# Reviewing a minibinder against GrdX

The binder covers a surface of GrdX, a protein from Bacillota, where a helix bearing both hydrophobic and acidic side chains lies beside a loop and a short, largely nonpolar helical segment. Every structure here is computed, and every judgment about binding is a prediction rather than a measurement.

Target sequence: MSHRIVTNNPLVRDSYDNVIFIEGSYEDVLIKVRDLVHAGIELIDSPLGASIRMLLSPYRSILVGTEPGHMNTDQILLIEQSILNYRTLTDRRNAEPQHEKDYAVVDKELLKASIQAYEDIRLQNYSQFTGGEFLETRA

Starting design, 74 residues: SELEERAEELMARIVEQFGIDEEFLERIFESLSSPEAKRELIAIFKVIIRRKEAGDDGAGDFLLYILAQFFDLQ

Here is the predicted structure of the unmutated complex.
């Protein structure tokens, strides 16, 4: 297992075995990720969605590492700044409850893409280490 | 690029299935400053198209909700 998923999205919880499920808000997911990063767990993908449309989602799924390592100052700064930015960008804005199911499906779709991107990077790095041409990525 | 090609395909399907003005969708897509934001919109359009193709008439409501946010951010 190369990663874990920190999420408040029940569709993700029900679809993956490697989930740290948060009964809470988008912000509660960010806070859990912060605690993990301070404990030396790798932050694999971006803590925040790139656009305001995804920041208004009630759901967030974030990839983290599986084992504690040395503390990464850059990732600590990133997650701390992300929480401050989230609070600023969502102040005075409320998620629309009528679209929660749509956002849950979108979050799962984005997570699938993030996992695939992460796995592609891992295969690329493995190929560089082993000389590359003997993997099934020959296509 | 692959991102641009995928976006063009999805925008054409949104235009066809919902009757949204193509030039408007192009402006929205071009207003996004990062590839990550573009990928997010692509994911949103995929979900909307899947709902419409499954016969869920609520797909249009989500589409309009998403598009309306661009007026608030511009």
């Amino acid at each position: 297992m190369s990663h874990r998923i920190v999420t408040n999205n029940p569709l993700v919880r029900d679809s993956y075995d490697n989930v740290i499920f948060i009964e809470g808000s988008y912000e509660d997911v960010l806070i859990k990720v912060r605690d993990l990063v301070h404990a030396g767990i790798e932050l694999i993908d971006s803590p925040l969605g790139a656009s305001i449309r995804m920041l208004l989602s009630p759901y967030r799924s974030i990839l983290v590492g599986t084992e504690p390592g040395h503390m990464n100052t850059d990732q600590i700064l990133l997650i701390e700044q992300s929480i401050l930015n989230y609070r600023t960008l969502t102040d005075r804005r409320n998620a629309e409850p009528q679209h929660e199911k749509d956002y849950a499906v979108v979050d799962k779709e984005l997570l699938k893409a993030s996992i695939q991107a992460y796995e592609d990077i891992r295969l690329q790095n493995y190929s560089q280490f082993t000389g590359g041409e003997f993997l099934e990525t020959r296509a | 690029s692959e991102l641009e090609e995928r976006a063009e395909e999805l925008m054409a399907r949104i235009v066809e299935q919902f009757g949204i003005d193509e030039e408007f969708l192009e402006r929205i897509f071009e207003s996004l400053s990062s590839p990550e934001a573009k990928r997010e919109l692509i994911a949103i359009f995929k979900v909307i198209i899947r709902r419409k193709e499954a016969g869920d008439d609520g797909a249009g409501d989500f589409l309009l909700y998403i598009l309306a946010q661009f007026f608030d951010l511009q």

The binder docks through its third and fourth helices. Helix 3 reaches from target Ala50 across Val106 and Leu110 to the acidic Asp102 and Glu109, while helix 4 lies against target Ile52, Arg53, His99 and Tyr103. Each step makes replacements in the working design, the best binder so far.

## 1. Gln69Arg

Gln69Arg leaves predicted binding about the same and is not kept. This helix 4 position trades packing against target Arg53 for contact with Leu55 and a hydrogen bond to the Met54 backbone. Its new positive charge sits near target Arg93, which may cancel those gains.

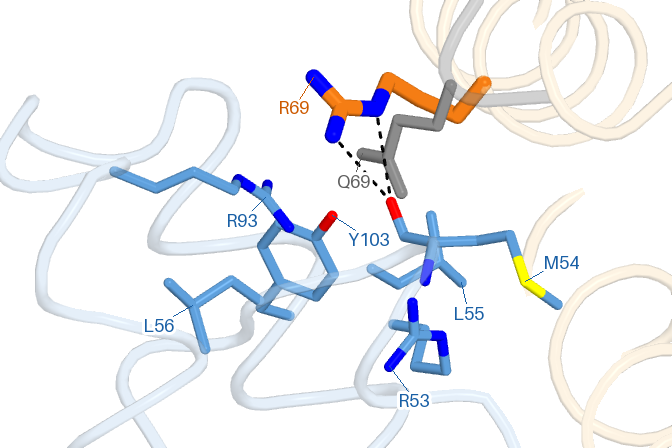
Gln69Arg, with the old side chain gray, the new one orange, and target residues including Arg53, Met54, Leu55 and Arg93 blue. Each close-up shows one of several predicted models, with close polar atoms joined by dashes; the text goes by what most predictions agree on, which may be fewer bonds.

## 2. Leu73Gln

With Leu73Gln, the binder is predicted to bind more tightly, and this becomes the working design. The leucine, at the end of helix 4, rests on target Ile52, whereas glutamine makes no lasting contact. The contacts do not explain the gain, though a polar residue may suit an exposed helix end.

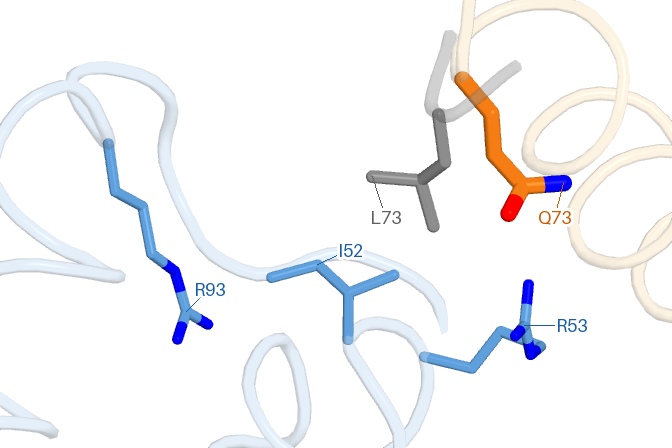
Leu73Gln with target Ile52, Arg53 and Arg93.

## 3. Glu40Asp and Tyr65Glu

Together, Glu40Asp and Tyr65Glu make binding less likely, by the model. Glu40, in helix 3, hydrogen bonds to target Ala50 and Ser51, while the shorter aspartate keeps only its contact with Leu110. In helix 4, Glu65 hydrogen bonds to target Tyr103 and meets Leu56, but leaves Gln98 and His99. Either replacement could be responsible.

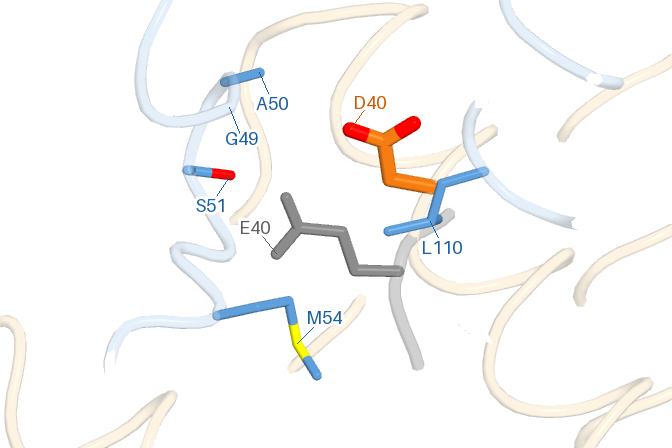
Glu40Asp among target Gly49, Ala50, Ser51, Met54 and Leu110.

## 4. Phe62Leu and Phe70Tyr

The design carrying Phe62Leu and Phe70Tyr, both in helix 4, is predicted to bind far more weakly. Phe62 lies against target His99, Asp102, Tyr103 and Val106, and leucine fails to reach Tyr103 and Val106. Tyr70 preserves the contact with target Arg53, so lost hydrophobic packing at position 62 seems the likelier cause.

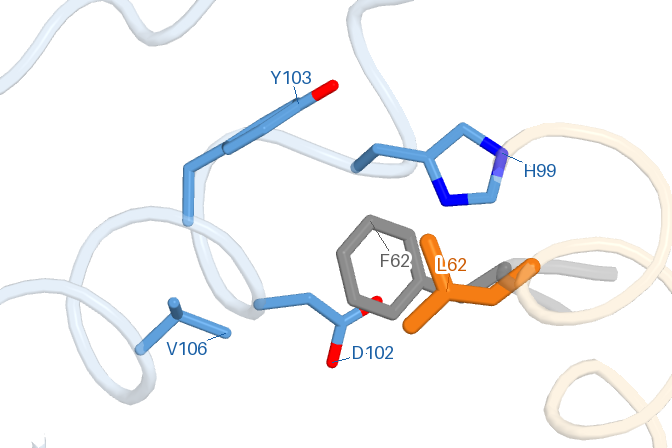
Phe62Leu beside target His99, Asp102, Tyr103 and Val106.

## 5. Arg39Lys

Arg39Lys makes no appreciable difference to predicted binding, and the working design stands. Either side chain only grazes target Leu110 from helix 3, and the charge is conserved, which probably explains the tolerance.

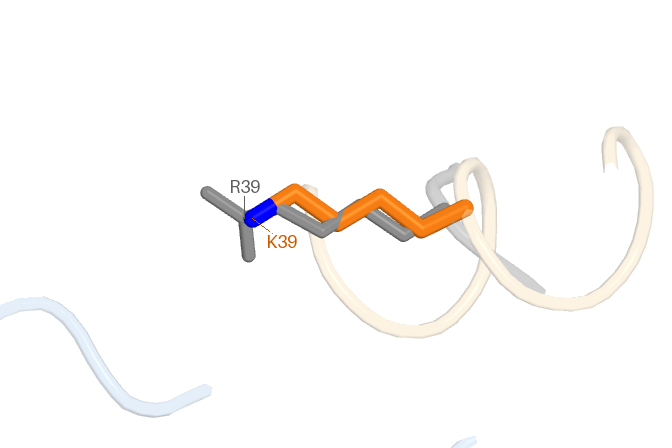
Arg39Lys, with no target residue near enough to draw.

## 6. Ala37Leu and Phe62Ala

After Ala37Leu and Phe62Ala, the design is far less likely to bind, by the model. No reliable docking emerges, so the new contacts are unknown. Beforehand, Ala37 in helix 3 merely brushes target Ala50 and Ser51, while Phe62 is closely packed. Removing the ring plausibly leaves a cavity, though the added leucine could also interfere.

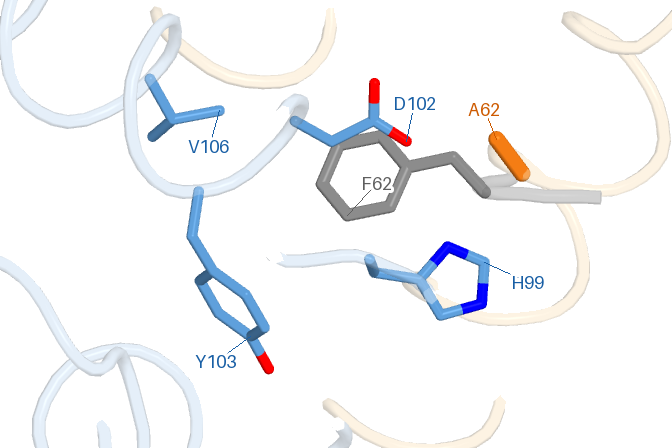
Phe62Ala with target His99, Asp102, Tyr103 and Val106.

## 7. Leu32Gln and Gln69Trp

Combining Leu32Gln with Gln69Trp weakens predicted binding. Gln32, in a binder loop, hydrogen bonds to target Arg53, which the leucine hardly reaches. Trp69 keeps target Arg53 and Leu56 and adds Ile52 and Arg93. However, binder Phe62 loses target Tyr103, and binder Tyr65 loses target Gln98, so the additions may come at the expense of more useful packing.

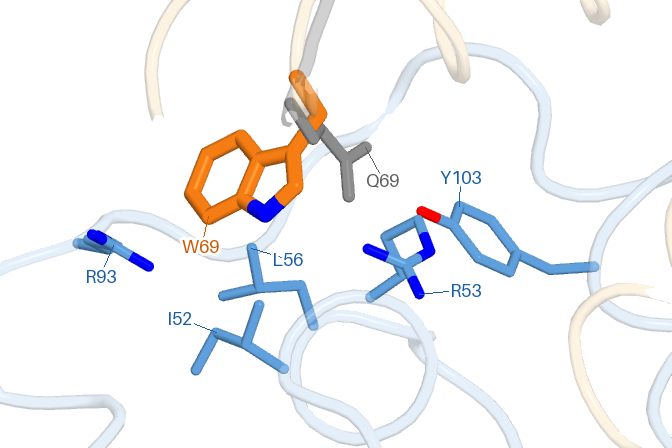
Gln69Trp near target Ile52, Arg53, Leu56 and Arg93.

## 8. Glu40Asp and Lys46Arg

Glu40Asp paired with Lys46Arg is predicted to bind much more weakly. Asp40 keeps hydrogen bonds to the target backbone at Ala50 and Ser51, but loses the bond to the Ser51 side chain and the packing against Gly49 and Ala50. Further along helix 3, Arg46 gives up the lysine's salt bridge to target Glu109. Both charges are conserved, which points to geometry as the problem.

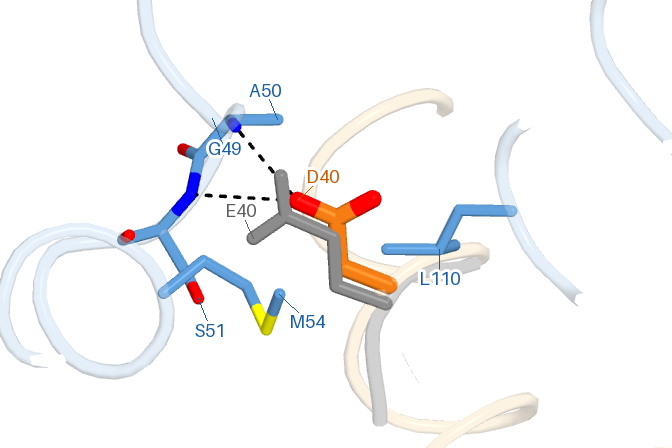
Glu40Asp beside target Gly49, Ala50, Ser51 and Leu110.

## 9. Glu40Asn and Tyr65Glu

By the model, Glu40Asn with Tyr65Glu is far less likely to bind. The short, neutral Asn40 touches only target Leu110, and Glu65 again leaves target His99 while hydrogen bonding to Tyr103. The binder shifts, and its Gln69 hydrogen bonds to the target backbone at Leu55 and Leu56, apparently without making up for the losses.

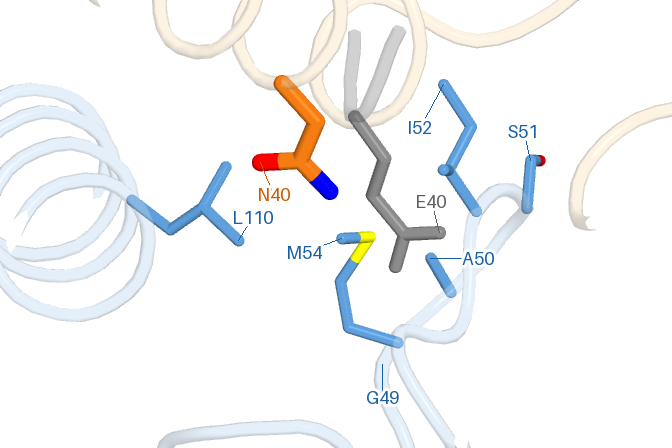
Glu40Asn with target Ala50, Ser51, Met54 and Leu110.

## 10. Phe62Tyr and Gln69Arg

Phe62Tyr and Gln69Arg together cause a large drop in predicted binding. Tyr62 loses contact with target Tyr103, while binder Arg69 leaves target Leu56 and forms a salt bridge with Glu96. Since Gln69Arg alone is neutral in step 1, the added hydroxyl at position 62 is the stronger suspect, perhaps because the site cannot accommodate it.

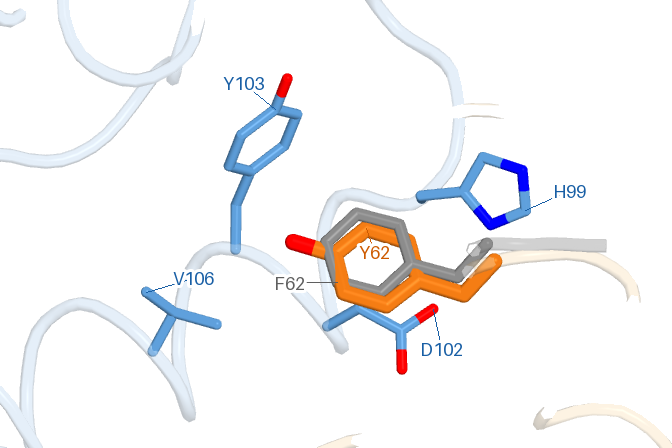
Phe62Tyr among target His99, Asp102, Tyr103 and Val106.

## 11. Tyr65Glu

With Tyr65Glu alone, the design is predicted to bind more weakly. Tyrosine spans target Gln98, His99 and Tyr103, but glutamate retains only His99. A broad ring probably covers this aromatic patch better than a flexible, charged chain.

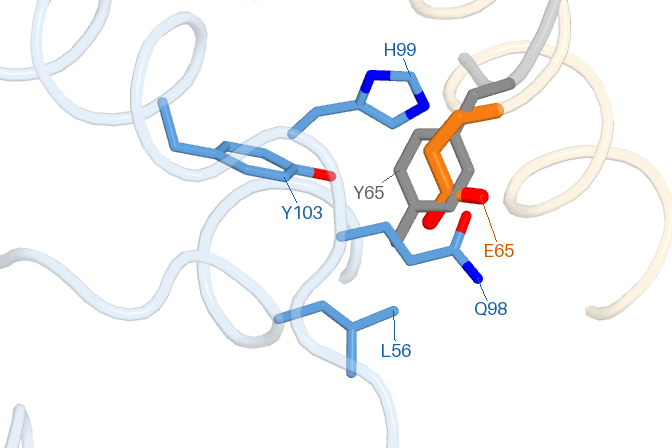
Tyr65Glu beside target Leu56, Gln98, His99 and Tyr103.

## 12. Ile44Met and Arg51Ser

Ile44Met and Arg51Ser, both in helix 3, make binding much less likely, by the model. Ser51 loses the salt bridge to target Asp102, and position 44 moves from target Met54 and Val106 to Ile52 and Leu110. The binder settles differently, its Glu40 exchanging hydrogen bonds to target Ser51 for a salt bridge with Arg53. The two replacements' effects cannot be separated.

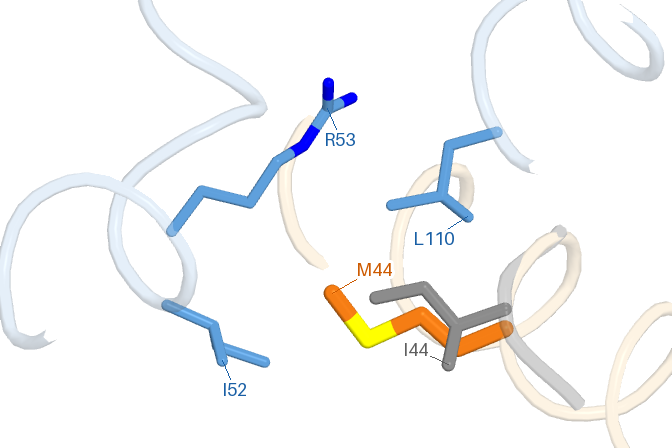
Ile44Met with target Ile52, Arg53 and Leu110, the old binder overlaid on the new pose.

## 13. Asp61Asn

Predicted binding is weaker with Asp61Asn. Both residues make only glancing contact with target His99 from helix 4, so direct contacts offer no explanation. The effect may be indirect, since binder Glu40 and Ile44 lose target Met54, while binder Ile66 and Gln69 pick up target Leu55.

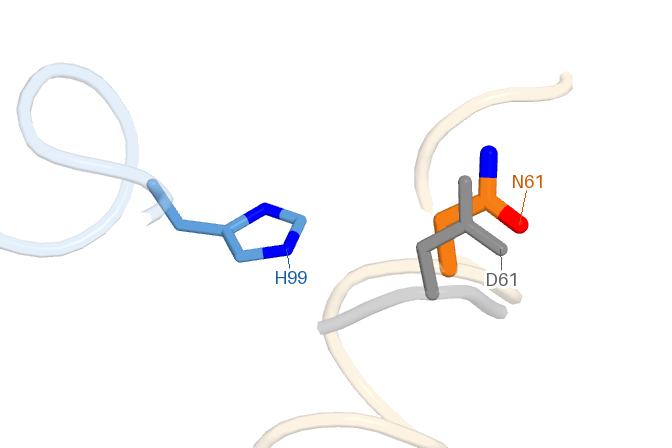
Asp61Asn near target His99.

## 14. Arg51Lys and Phe70Tyr

Arg51Lys with Phe70Tyr is predicted to bind more tightly, and both replacements join Leu73Gln in the working design. Lys51 preserves the packing and salt bridge with target Asp102. Tyr70 no longer rests on target Arg53, and binder Arg50 comes near the like-charged target Lys112. Nothing here clearly accounts for the gain, and neither replacement can be credited alone.

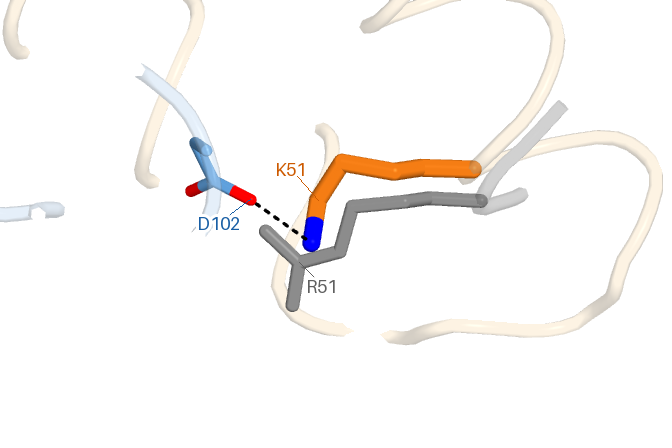
Arg51Lys beside target Asp102.

## 15. Glu40Asp

On its own, Glu40Asp leaves the design far less likely to bind, by the model. Aspartate still touches target Leu110 and hydrogen bonds to the Ala50 backbone, but no longer packs against Ala50. The visible change is small for such a penalty, but glutamate's extra methylene may let it reach the target loop without strain.

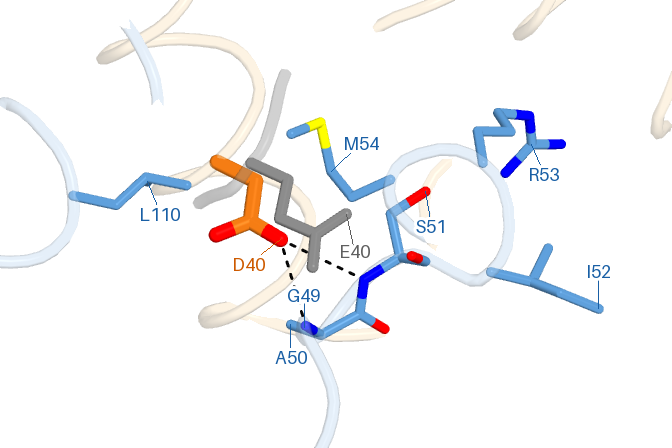
Glu40Asp with target Gly49 through Met54, and Leu110.

## 16. Tyr65Thr

The Tyr65Thr design is predicted to bind more weakly. Threonine gains a hydrogen bond to target His99 but loses Gln98 and Tyr103. As with glutamate here, a polar interaction seems a poor substitute for the ring's coverage.

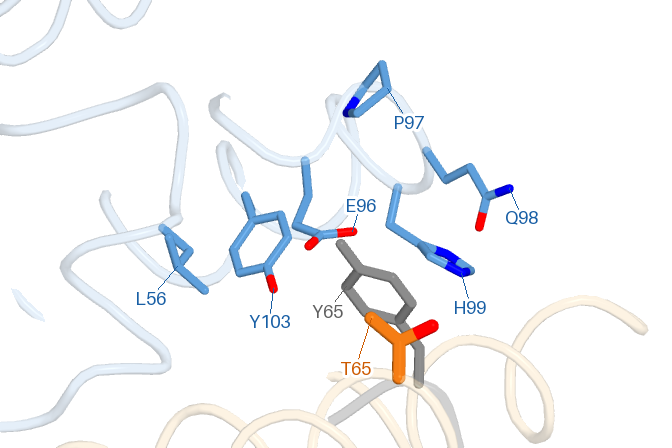
Tyr65Thr among target Glu96, Gln98, His99 and Tyr103.

## 17. Lys51Arg and Tyr65Glu

Lys51Arg and Tyr65Glu sharply weaken predicted binding. The restored Arg51 keeps the salt bridge to target Asp102. Glu65 forms a salt bridge with target Arg53 and hydrogen bonds to His99 and Tyr103, yet loses packing against Gln98 and Tyr103. Step 11 implicates the glutamate, though the return to arginine may add to the loss.

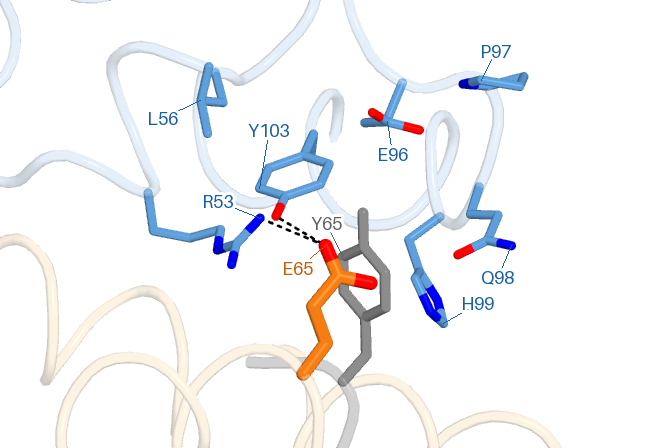
Tyr65Glu with target Arg53, Gln98, His99 and Tyr103.

## 18. Phe62Ser

Phe62Ser makes binding far less likely, by the model. Serine hydrogen bonds to target Asp102 but supplies none of the ring's packing, and binder Lys51 and Tyr65 also lose packing, against target Asp102 and Gln98 respectively. This single replacement supports the view that Phe62 is a hydrophobic anchor.

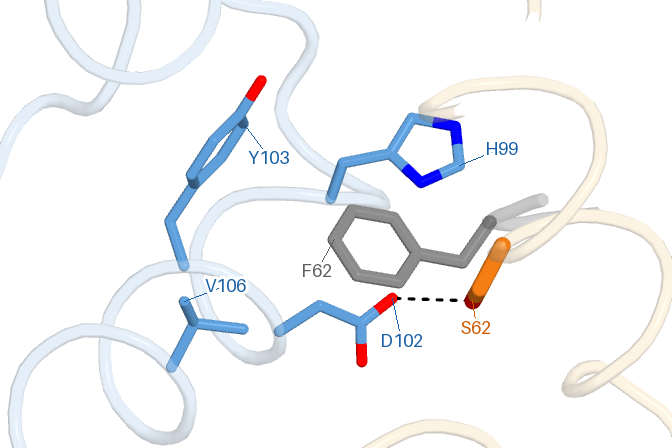
Phe62Ser beside target His99, Asp102, Tyr103 and Val106.

## 19. Val47Ala

With Val47Ala, the binder is expected to bind more weakly. Valine, in helix 3, sits against target Val105 and Val106, which alanine scarcely reaches. Removing its methyl groups probably leaves this hydrophobic patch poorly covered.

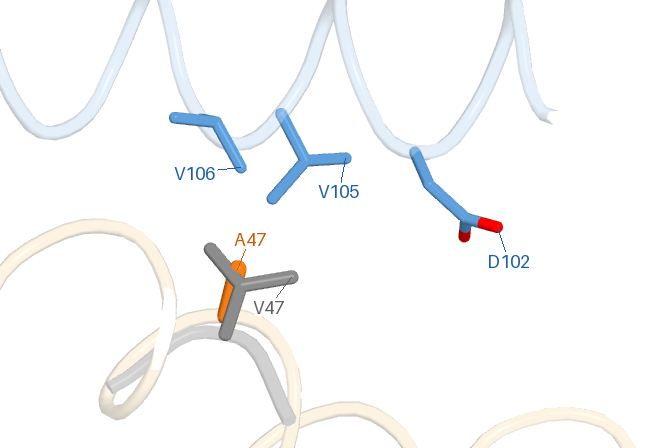
Val47Ala near target Asp102, Val105 and Val106.

## The final design

The best design comes from step 14 and carries Arg51Lys, Phe70Tyr and Leu73Gln. It is predicted to bind more tightly than the starting design, and its interface is modelled with confidence.

Final sequence: SELEERAEELMARIVEQFGIDEEFLERIFESLSSPEAKRELIAIFKVIIRKKEAGDDGAGDFLLYILAQYFDQQ

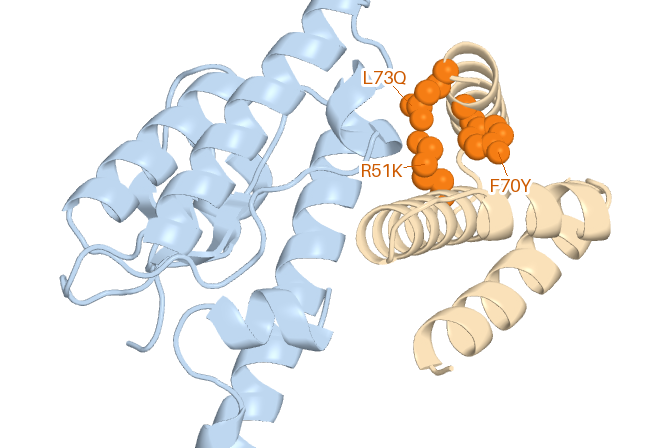
The final complex, with the target pale blue, the binder pale orange, and side chains that differ from the start as orange spheres.

## What GrdX wants from a binder

The predictions favor phenylalanine at binder position 62, packed against target His99, Asp102, Tyr103 and Val106, and glutamate at 40, long enough to lie against target Ala50 while hydrogen bonding to its backbone. They also favor tyrosine at 65, covering target Gln98, His99 and Tyr103, and valine over alanine at 47, facing target Val105 and Val106.

Basic binder residues complement the target's acidic helix, with Lys46 and Arg50 meeting target Glu109, and Lys51 meeting target Asp102. Designs that lose the salt bridge at 46 or 51 fare poorly, although each carries a second replacement.

The predicted gains involve polar side chains at 70 and 73, which end up without stable target contact, and a charge-preserving exchange at 51 made together with the one at 70. The predictions argue against shortening Glu40, neutralizing Asp61, or giving up the rings at 62 and 65, even in return for new hydrogen bonds or salt bridges.